# Tuning a minibinder against a BppU N-terminal domain-containing protein

The binder covers a surface formed by the target's N-terminal loop, an exposed strand edge with the loop that follows it, and part of a strand near the C-terminus. The target is a bacterial BppU N-terminal domain-containing protein, and the binder is an 89-residue minibinder.

Target sequence: MKPAKTKLTIFQGATFRKRFTWYSPGGTQPIDLTGCTARMQVRLEIDDPAVLLDLTTENGGITLGGVAGTVDLLVSDTDTSHISWDTGVFDLEIKFANGDVVRMVYGPVVVSPEVTRSA

Starting binder: NLENYIRVKIVNVDGKYIFILRNEDGGSRTLYFIDKDGNIILEFYDTEEEAEEAFEEVLKKYPDVKVKEGDFYDYEAVRDYIYELLAAQ

Folding the sequences together gives this model.
């Protein structure tokens, strides 16, 4: 399956939330994500060994909605306030209970800097 | 590089915006929906032709909907245009 291209914009210092919903061809029903796990990494470039942001179902950065087919991304305002980079690339992978790994979405990430900050 | 514009067809069916992306690198295999709340819904197809057929089936099912065609710099420009339309409702 070819992943969908999208752009993520994170506003530094604000909570980042994003929802994707995955539907079967023809739009008849959501894809059942029950028993799945997910991971999204951000890097400066595809070949960069450093991971700038790592969201997983295990660390609370991704929540899957089971039969609803939803994938919710979360980065806390504390974490976004500490982001030191301004652009990167991401992909989001879903691992199914049968062991299959599918790339769902990919694209650029842009961080908009905050002007108002504490201290 | 996204200097070339993408040509996009956009329809509104019951307040949900539906579109498909095309560019010189090949068409999208995804039918995109943005609902009334701004949530993004993705339908994945095995081929660009199947995704385009899915869009054409929407037009057949709703023959009175108005198709907006336009050239947009990228996906974000399409999304932002649709968000402006949602805010105007």

All structures and outcomes here are computed predictions, and none is confirmed by experiment. Each mutant is built from and compared with the reference, the best design so far, initially the starting binder.

## E76S

Applied to the reference, E76S is predicted to disfavor binding. Glu76, in the binder's second helix, forms a salt bridge with target Lys7. Serine is short and neutral, so it probably forfeits that attraction.

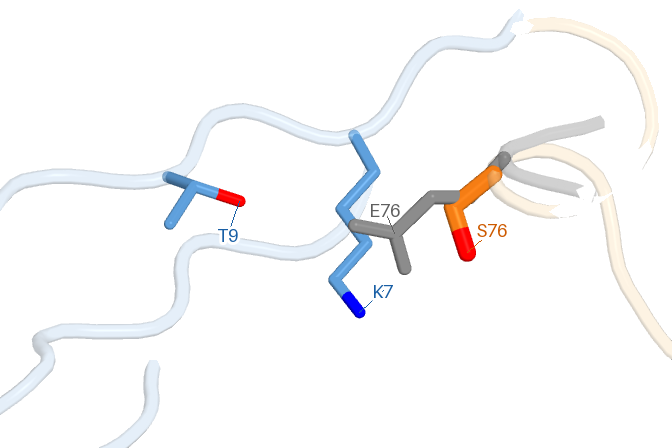
E76S beside target Lys7 and Thr9, with the old side chain gray, the new one orange and target residues blue. The close-ups each come from a single predicted structure, whose polar contacts are dashed; a bond that most other predictions lack is treated as absent in the text.

## F44S+Y45F

The F44S+Y45F mutant's predicted affinity is lower than the reference's. On binder strand 4, Phe44 nestles among target Met1, Pro3, Ala4, Trp22 and Met104, while Tyr45 rests on target Pro25 and hydrogen-bonds to the Gly26 backbone. Losing either the first ring or the second ring's hydroxyl could be responsible.

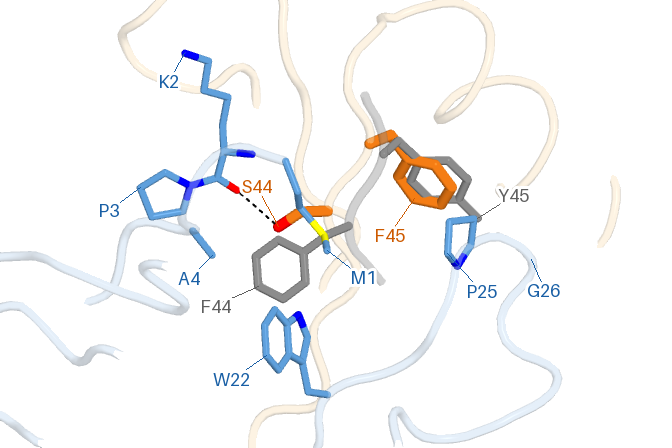
F44S+Y45F with target Met1, Pro3, Trp22, Pro25 and Gly26.

## E76R

Adding E76R is expected to weaken binding. Arginine puts a positive charge where glutamate pairs with target Lys7. Together with E76S, this suggests a preference for an acidic side chain.

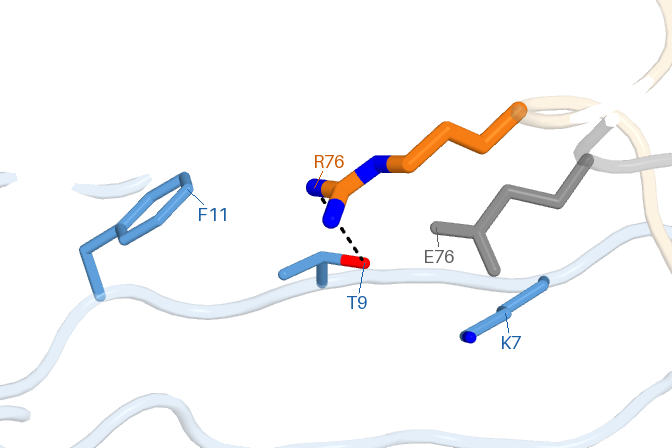
E76R near target Lys7, Thr9 and Phe11.

## I41G+F44L

With I41G+F44L, the target is predicted to be held more tightly. Binder Ile41 leans on target Tyr23, whereas glycine only grazes it. Binder Leu44 keeps phenylalanine's hydrophobic partners except target Pro3. Elsewhere, binder Glu24 gains a salt bridge with target Lys5, and binder Glu43 reaches target Pro25 and the Gly26 backbone. These gains may outweigh the lost packing, though neither substitution can be credited alone. This mutant becomes the reference.

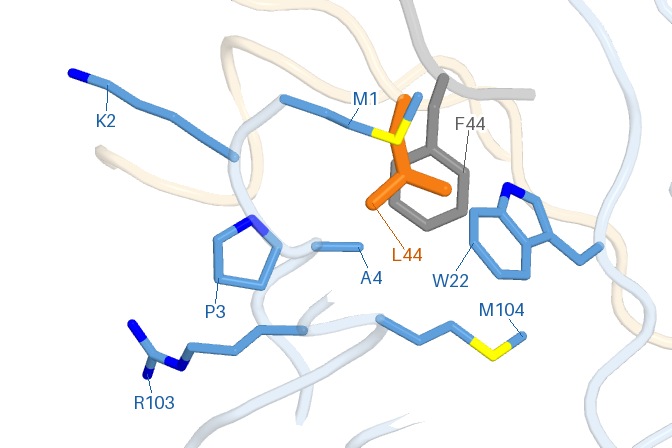
F44L among target Met1, Pro3, Ala4, Trp22 and Met104.

## N39W

The N39W mutant is modelled as a far looser binder than the reference. Binder Asn39 only brushes target Arg19, and the mutant cannot be placed reliably. A bulky indole may crowd this end of the paired strands.

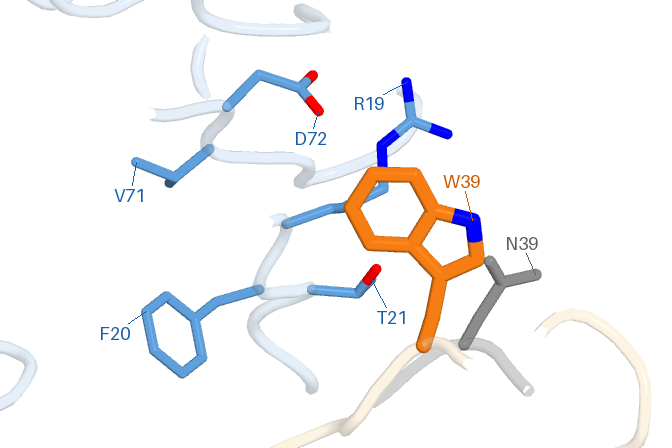
N39W laid onto the reference pose, near target Arg19, Phe20 and Thr21.

## D46Y+Y75A

In the prediction, D46Y+Y75A strongly disfavors binding. Binder Asp46, in a loop, hydrogen-bonds to the backbone of target Met1, and binder Tyr75, in helix 2, lies against target Thr6. Both grips on the target's N-terminal loop are plausibly disturbed.

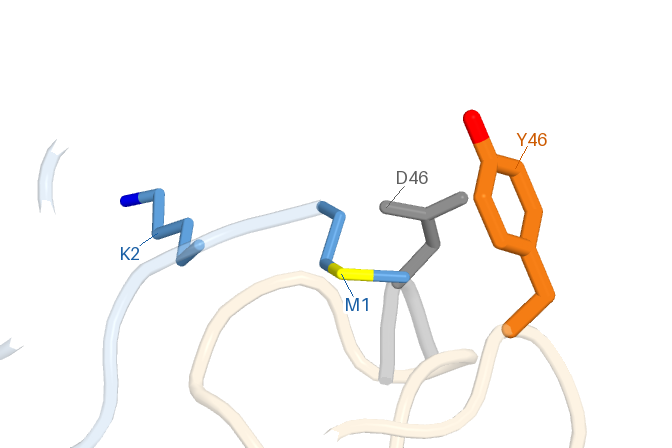
D46Y beside target Met1 and Lys2.

## R79F

The computed affinity of the R79F mutant is far higher than the reference's. Arg79, in binder helix 2, sits near the similarly positive target Lys18. Phenylalanine removes that charge and settles against target Thr6, so relieved repulsion and new packing probably both help. Binder Asp80 gains a salt bridge with target Lys7 and binder Glu76 meets target Pro108, although binder Glu43 lets go of target Pro25 and Gly26. R79F is carried forward.

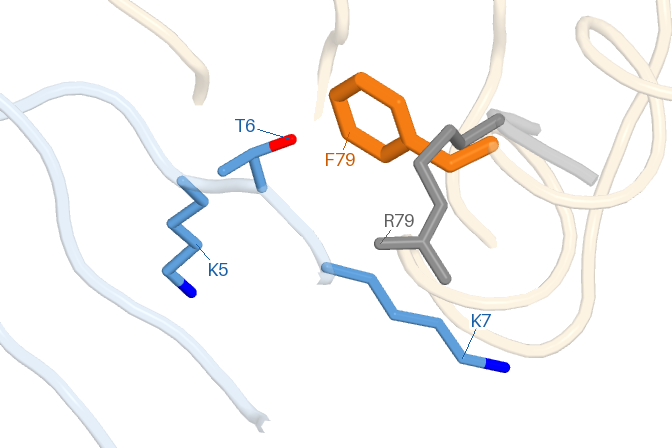
R79F with target Lys5, Thr6 and Lys7, the old binder laid onto the new pose.

## I40Y+L42V

Introducing I40Y+L42V is expected to make binding much weaker. These positions pair strand 4 with the target's strand through backbone hydrogen bonds: binder Ile40 with target Arg19 and Thr21, and binder Leu42 with target Thr21 and Tyr23. The isoleucine side chain touches target Lys18 and Phe20, and the leucine touches target Ala4. A larger ring or a shorter branch may upset that fit.

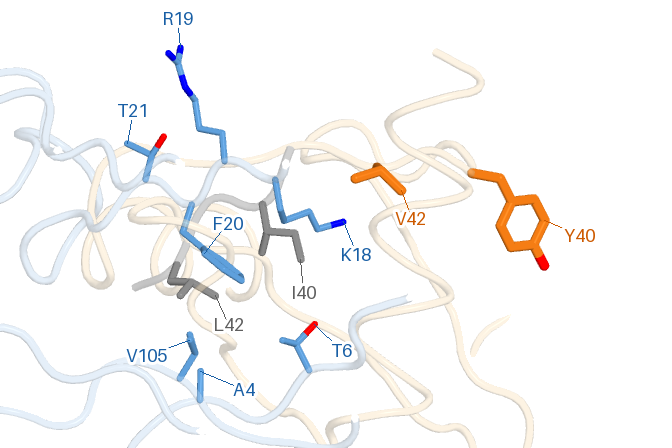
I40Y+L42V laid onto the reference pose, with target Ala4, Lys18, Phe20 and Thr21.

## R29W

With R29W, the target is predicted to be held about equally tightly. Arg29, on binder strand 3, contacts target Lys2. Tryptophan finds no lasting partner and some packing elsewhere is lost, but binder Ser28 takes over the lysine contact, perhaps compensating. The reference is unchanged.

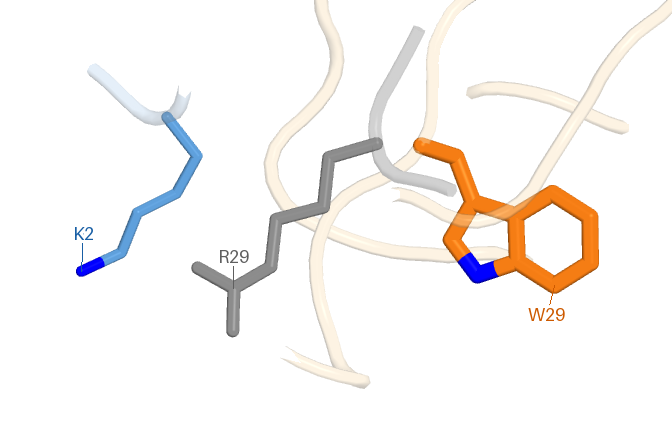
R29W near target Lys2.

## Y32S

The Y32S mutant is modelled as binding far more loosely. Tyr32, on binder strand 3, covers target Ala4 and Lys5 and hydrogen-bonds to the latter's backbone. Serine retains a hydroxyl but presumably lacks the reach for either role.

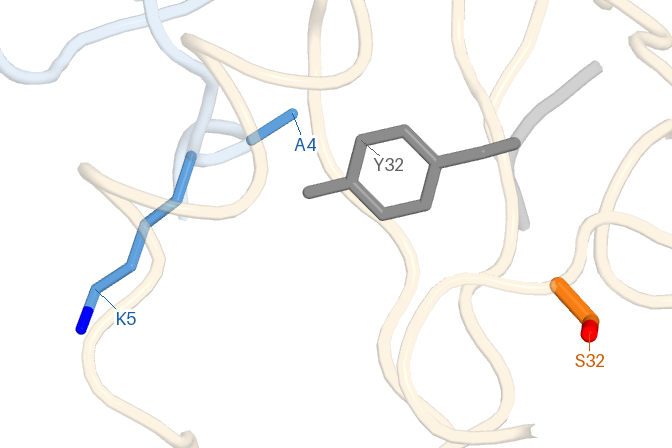
Y32S laid onto the reference pose, beside target Ala4 and Lys5.

## I40R+G41Y

Applied to the reference, I40R+G41Y is predicted to disfavor binding heavily. Arginine brings positive charge to a position that touches target Lys18, while tyrosine adds bulk where glycine skims target Thr21 and Tyr23. Repulsion or crowding could follow, but no dependable pose is available to distinguish them.

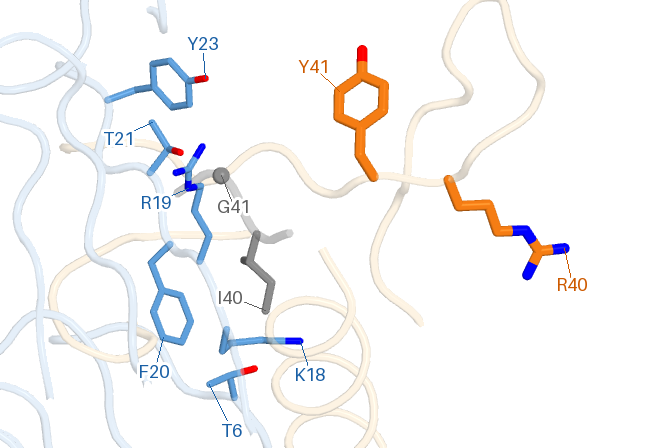
I40R+G41Y laid onto the reference pose, with target Lys18, Phe20, Thr21 and Tyr23.

## E43I+Y75I

Predicted affinity is far lower for E43I+Y75I. Binder Ile43 still touches target Gly27 but lacks glutamate's hydrogen bond to its backbone. Binder Ile75 loses the tyrosine's packing against target Lys5, Thr6 and Pro108. Other contacts with target Ala4, Lys7 and Gly26 also lapse, suggesting that the interface loosens broadly.

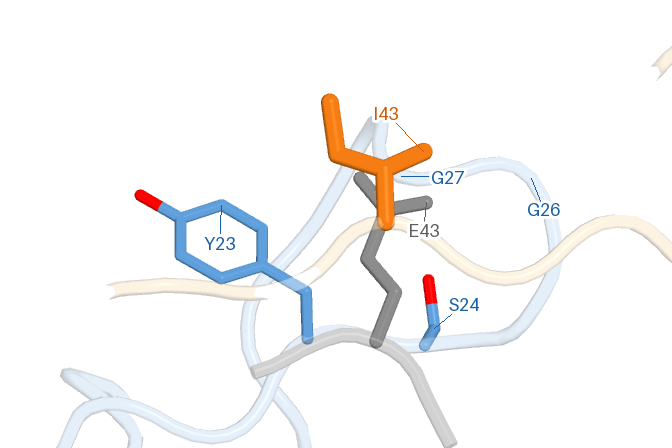
E43I near target Tyr23, Ser24, Gly26 and Gly27.

## I40A

Adding I40A is expected to weaken binding. Alanine preserves the strand pairing and contact with target Phe20 but no longer reaches target Lys18. Binder Leu42 trades target Ala4 for Phe20, and binder Tyr32 also leaves that alanine. Side-chain packing seems to matter even when the backbone bonds survive.

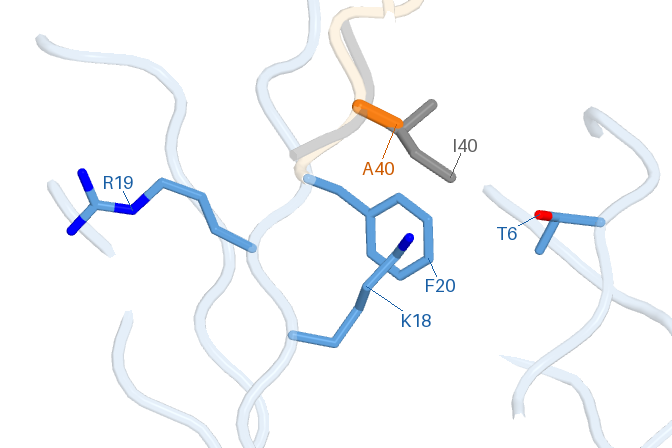
I40A with target Thr6, Lys18, Arg19 and Phe20.

## I40R+L42Y

Should I40R+L42Y be adopted, the predicted hold on the target is far weaker. Arginine again replaces a hydrophobic group beside target Lys18, and tyrosine enlarges the side chain facing target Ala4. Either might destabilize the strand pairing.

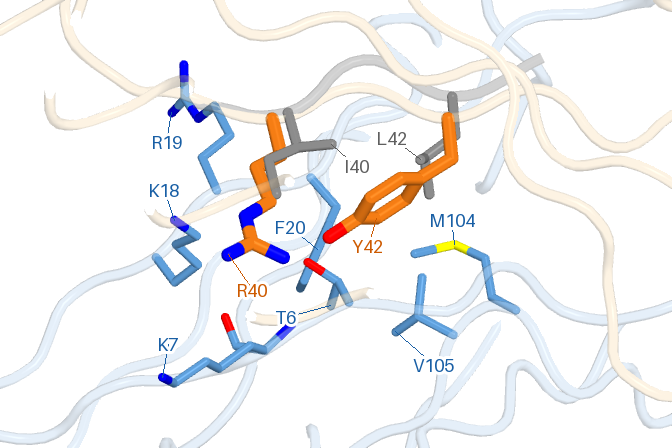
I40R+L42Y laid onto the reference pose, near target Lys18, Phe20, Met104 and Val105.

## I40V+L42Q

The I40V+L42Q mutant is computed to bind much more loosely. Valine trims the side chain resting on target Lys18 and Phe20, while glutamine brings a polar amide to leucine's nonpolar contact with target Ala4. The latter is chemically the harsher change, but their effects cannot be separated.

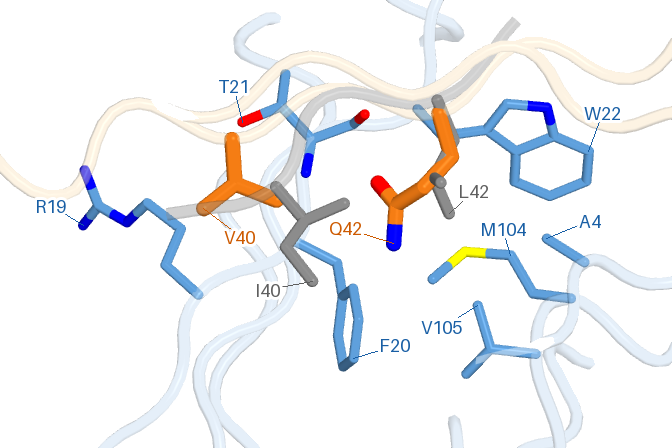
I40V+L42Q laid onto the reference pose, with target Ala4, Phe20, Trp22 and Val105.

## F33E+L44F

In the prediction, F33E+L44F strongly favors binding. Restoring binder Phe44 recovers contact with target Pro3 while keeping Met1, Ala4 and Trp22, so the ring may fill this hydrophobic patch better than leucine. Binder position 33, on strand 3, has no persistent target contact before or after, leaving any contribution from it unexplained. Both substitutions enter the reference.

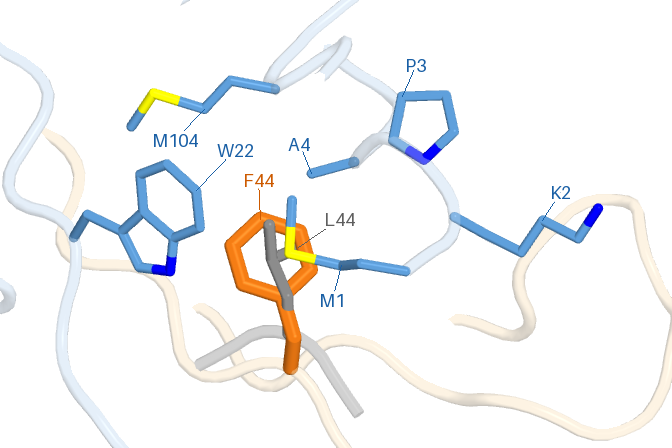
L44F among target Met1, Pro3, Ala4 and Trp22.

## Y32L+E43R

The modelled affinity of Y32L+E43R is far below the reference's. Leucine cannot reproduce the tyrosine's hydrogen bond to the target Lys5 backbone, and arginine reverses the charge beside target Gly27. Either could account for the drop.

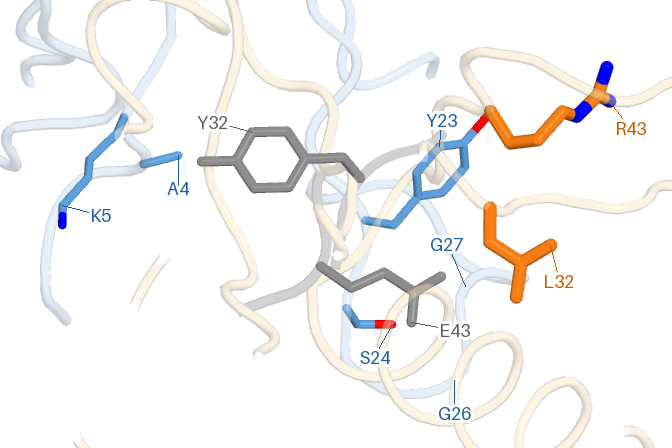
Y32L+E43R laid onto the reference pose, with target Ala4, Lys5, Gly26 and Gly27.

## E43A

E43A alone is expected to make binding much weaker. In this reference, binder Glu43 simply rests against target Gly27, and the mutant yields no trustworthy pose. That modest contact does not explain so large a loss.

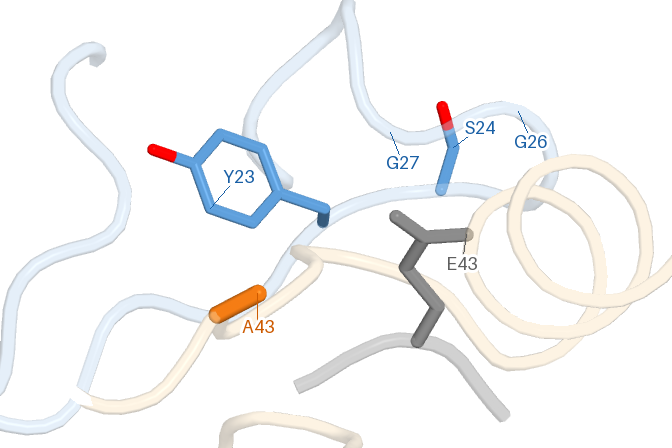
E43A laid onto the reference pose, near target Tyr23, Ser24, Gly26 and Gly27.

## L42Y+Y45F

With L42Y+Y45F, the target is predicted to be held far more weakly. Binder Tyr42 keeps the strand pairing and adds contacts with target Phe20, Met104 and Val105, while binder Glu43 gains hydrogen bonds to the target loop. Binder Phe45, however, loses the bond to target Gly26 and most contact with Pro25. The missing hydroxyl at 45, or a poorly accommodated one at 42, may outweigh the gains.

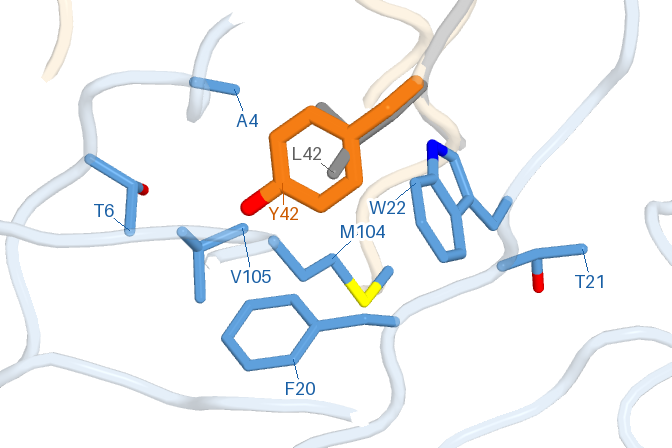
L42Y with target Ala4, Phe20, Met104 and Val105.

## The resulting design

The best design carries F33E+I41G+R79F, with position 44 back at phenylalanine, and is predicted to bind far more tightly than the start.

Final binder: NLENYIRVKIVNVDGKYIFILRNEDGGSRTLYEIDKDGNIGLEFYDTEEEAEEAFEEVLKKYPDVKVKEGDFYDYEAVFDYIYELLAAQ

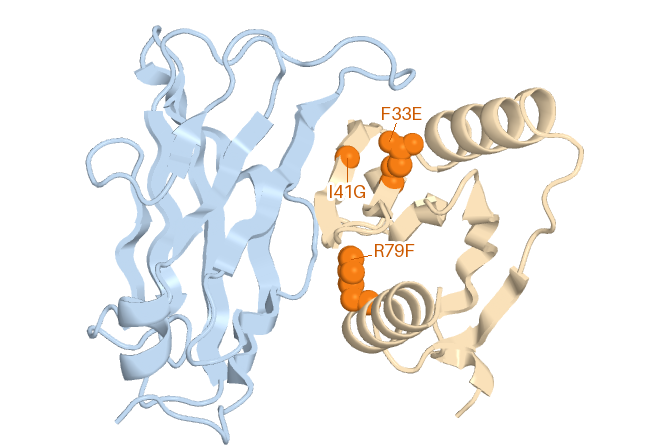
The final complex, with the target pale blue, the binder pale orange and side chains that differ from the start as orange spheres.

## What this target wants from a binder

The predictions favor a binder strand that pairs with the backbone of target Arg19, Thr21 and Tyr23. Along it, they favor aliphatic Ile40 and Leu42, glutamate at 43, a hydrophobic residue at 44 (probably best as phenylalanine), and Tyr45 reaching the target Gly26 backbone. Glycine is accepted at binder position 41.

Against the target's lysine-rich N-terminal loop, they favor aromatic binder residues at 32, 75 and 79, with the binder's acidic Glu76 and Asp80 meeting target Lys7. They disfavor positive charge near target Lys7 or Lys18, tryptophan at binder position 39, and truncation at 32, 40 or 43. Every mutant replacing binder Leu42, Tyr45 or Tyr75 also fares worse, so these are best retained, although that evidence comes only from paired substitutions.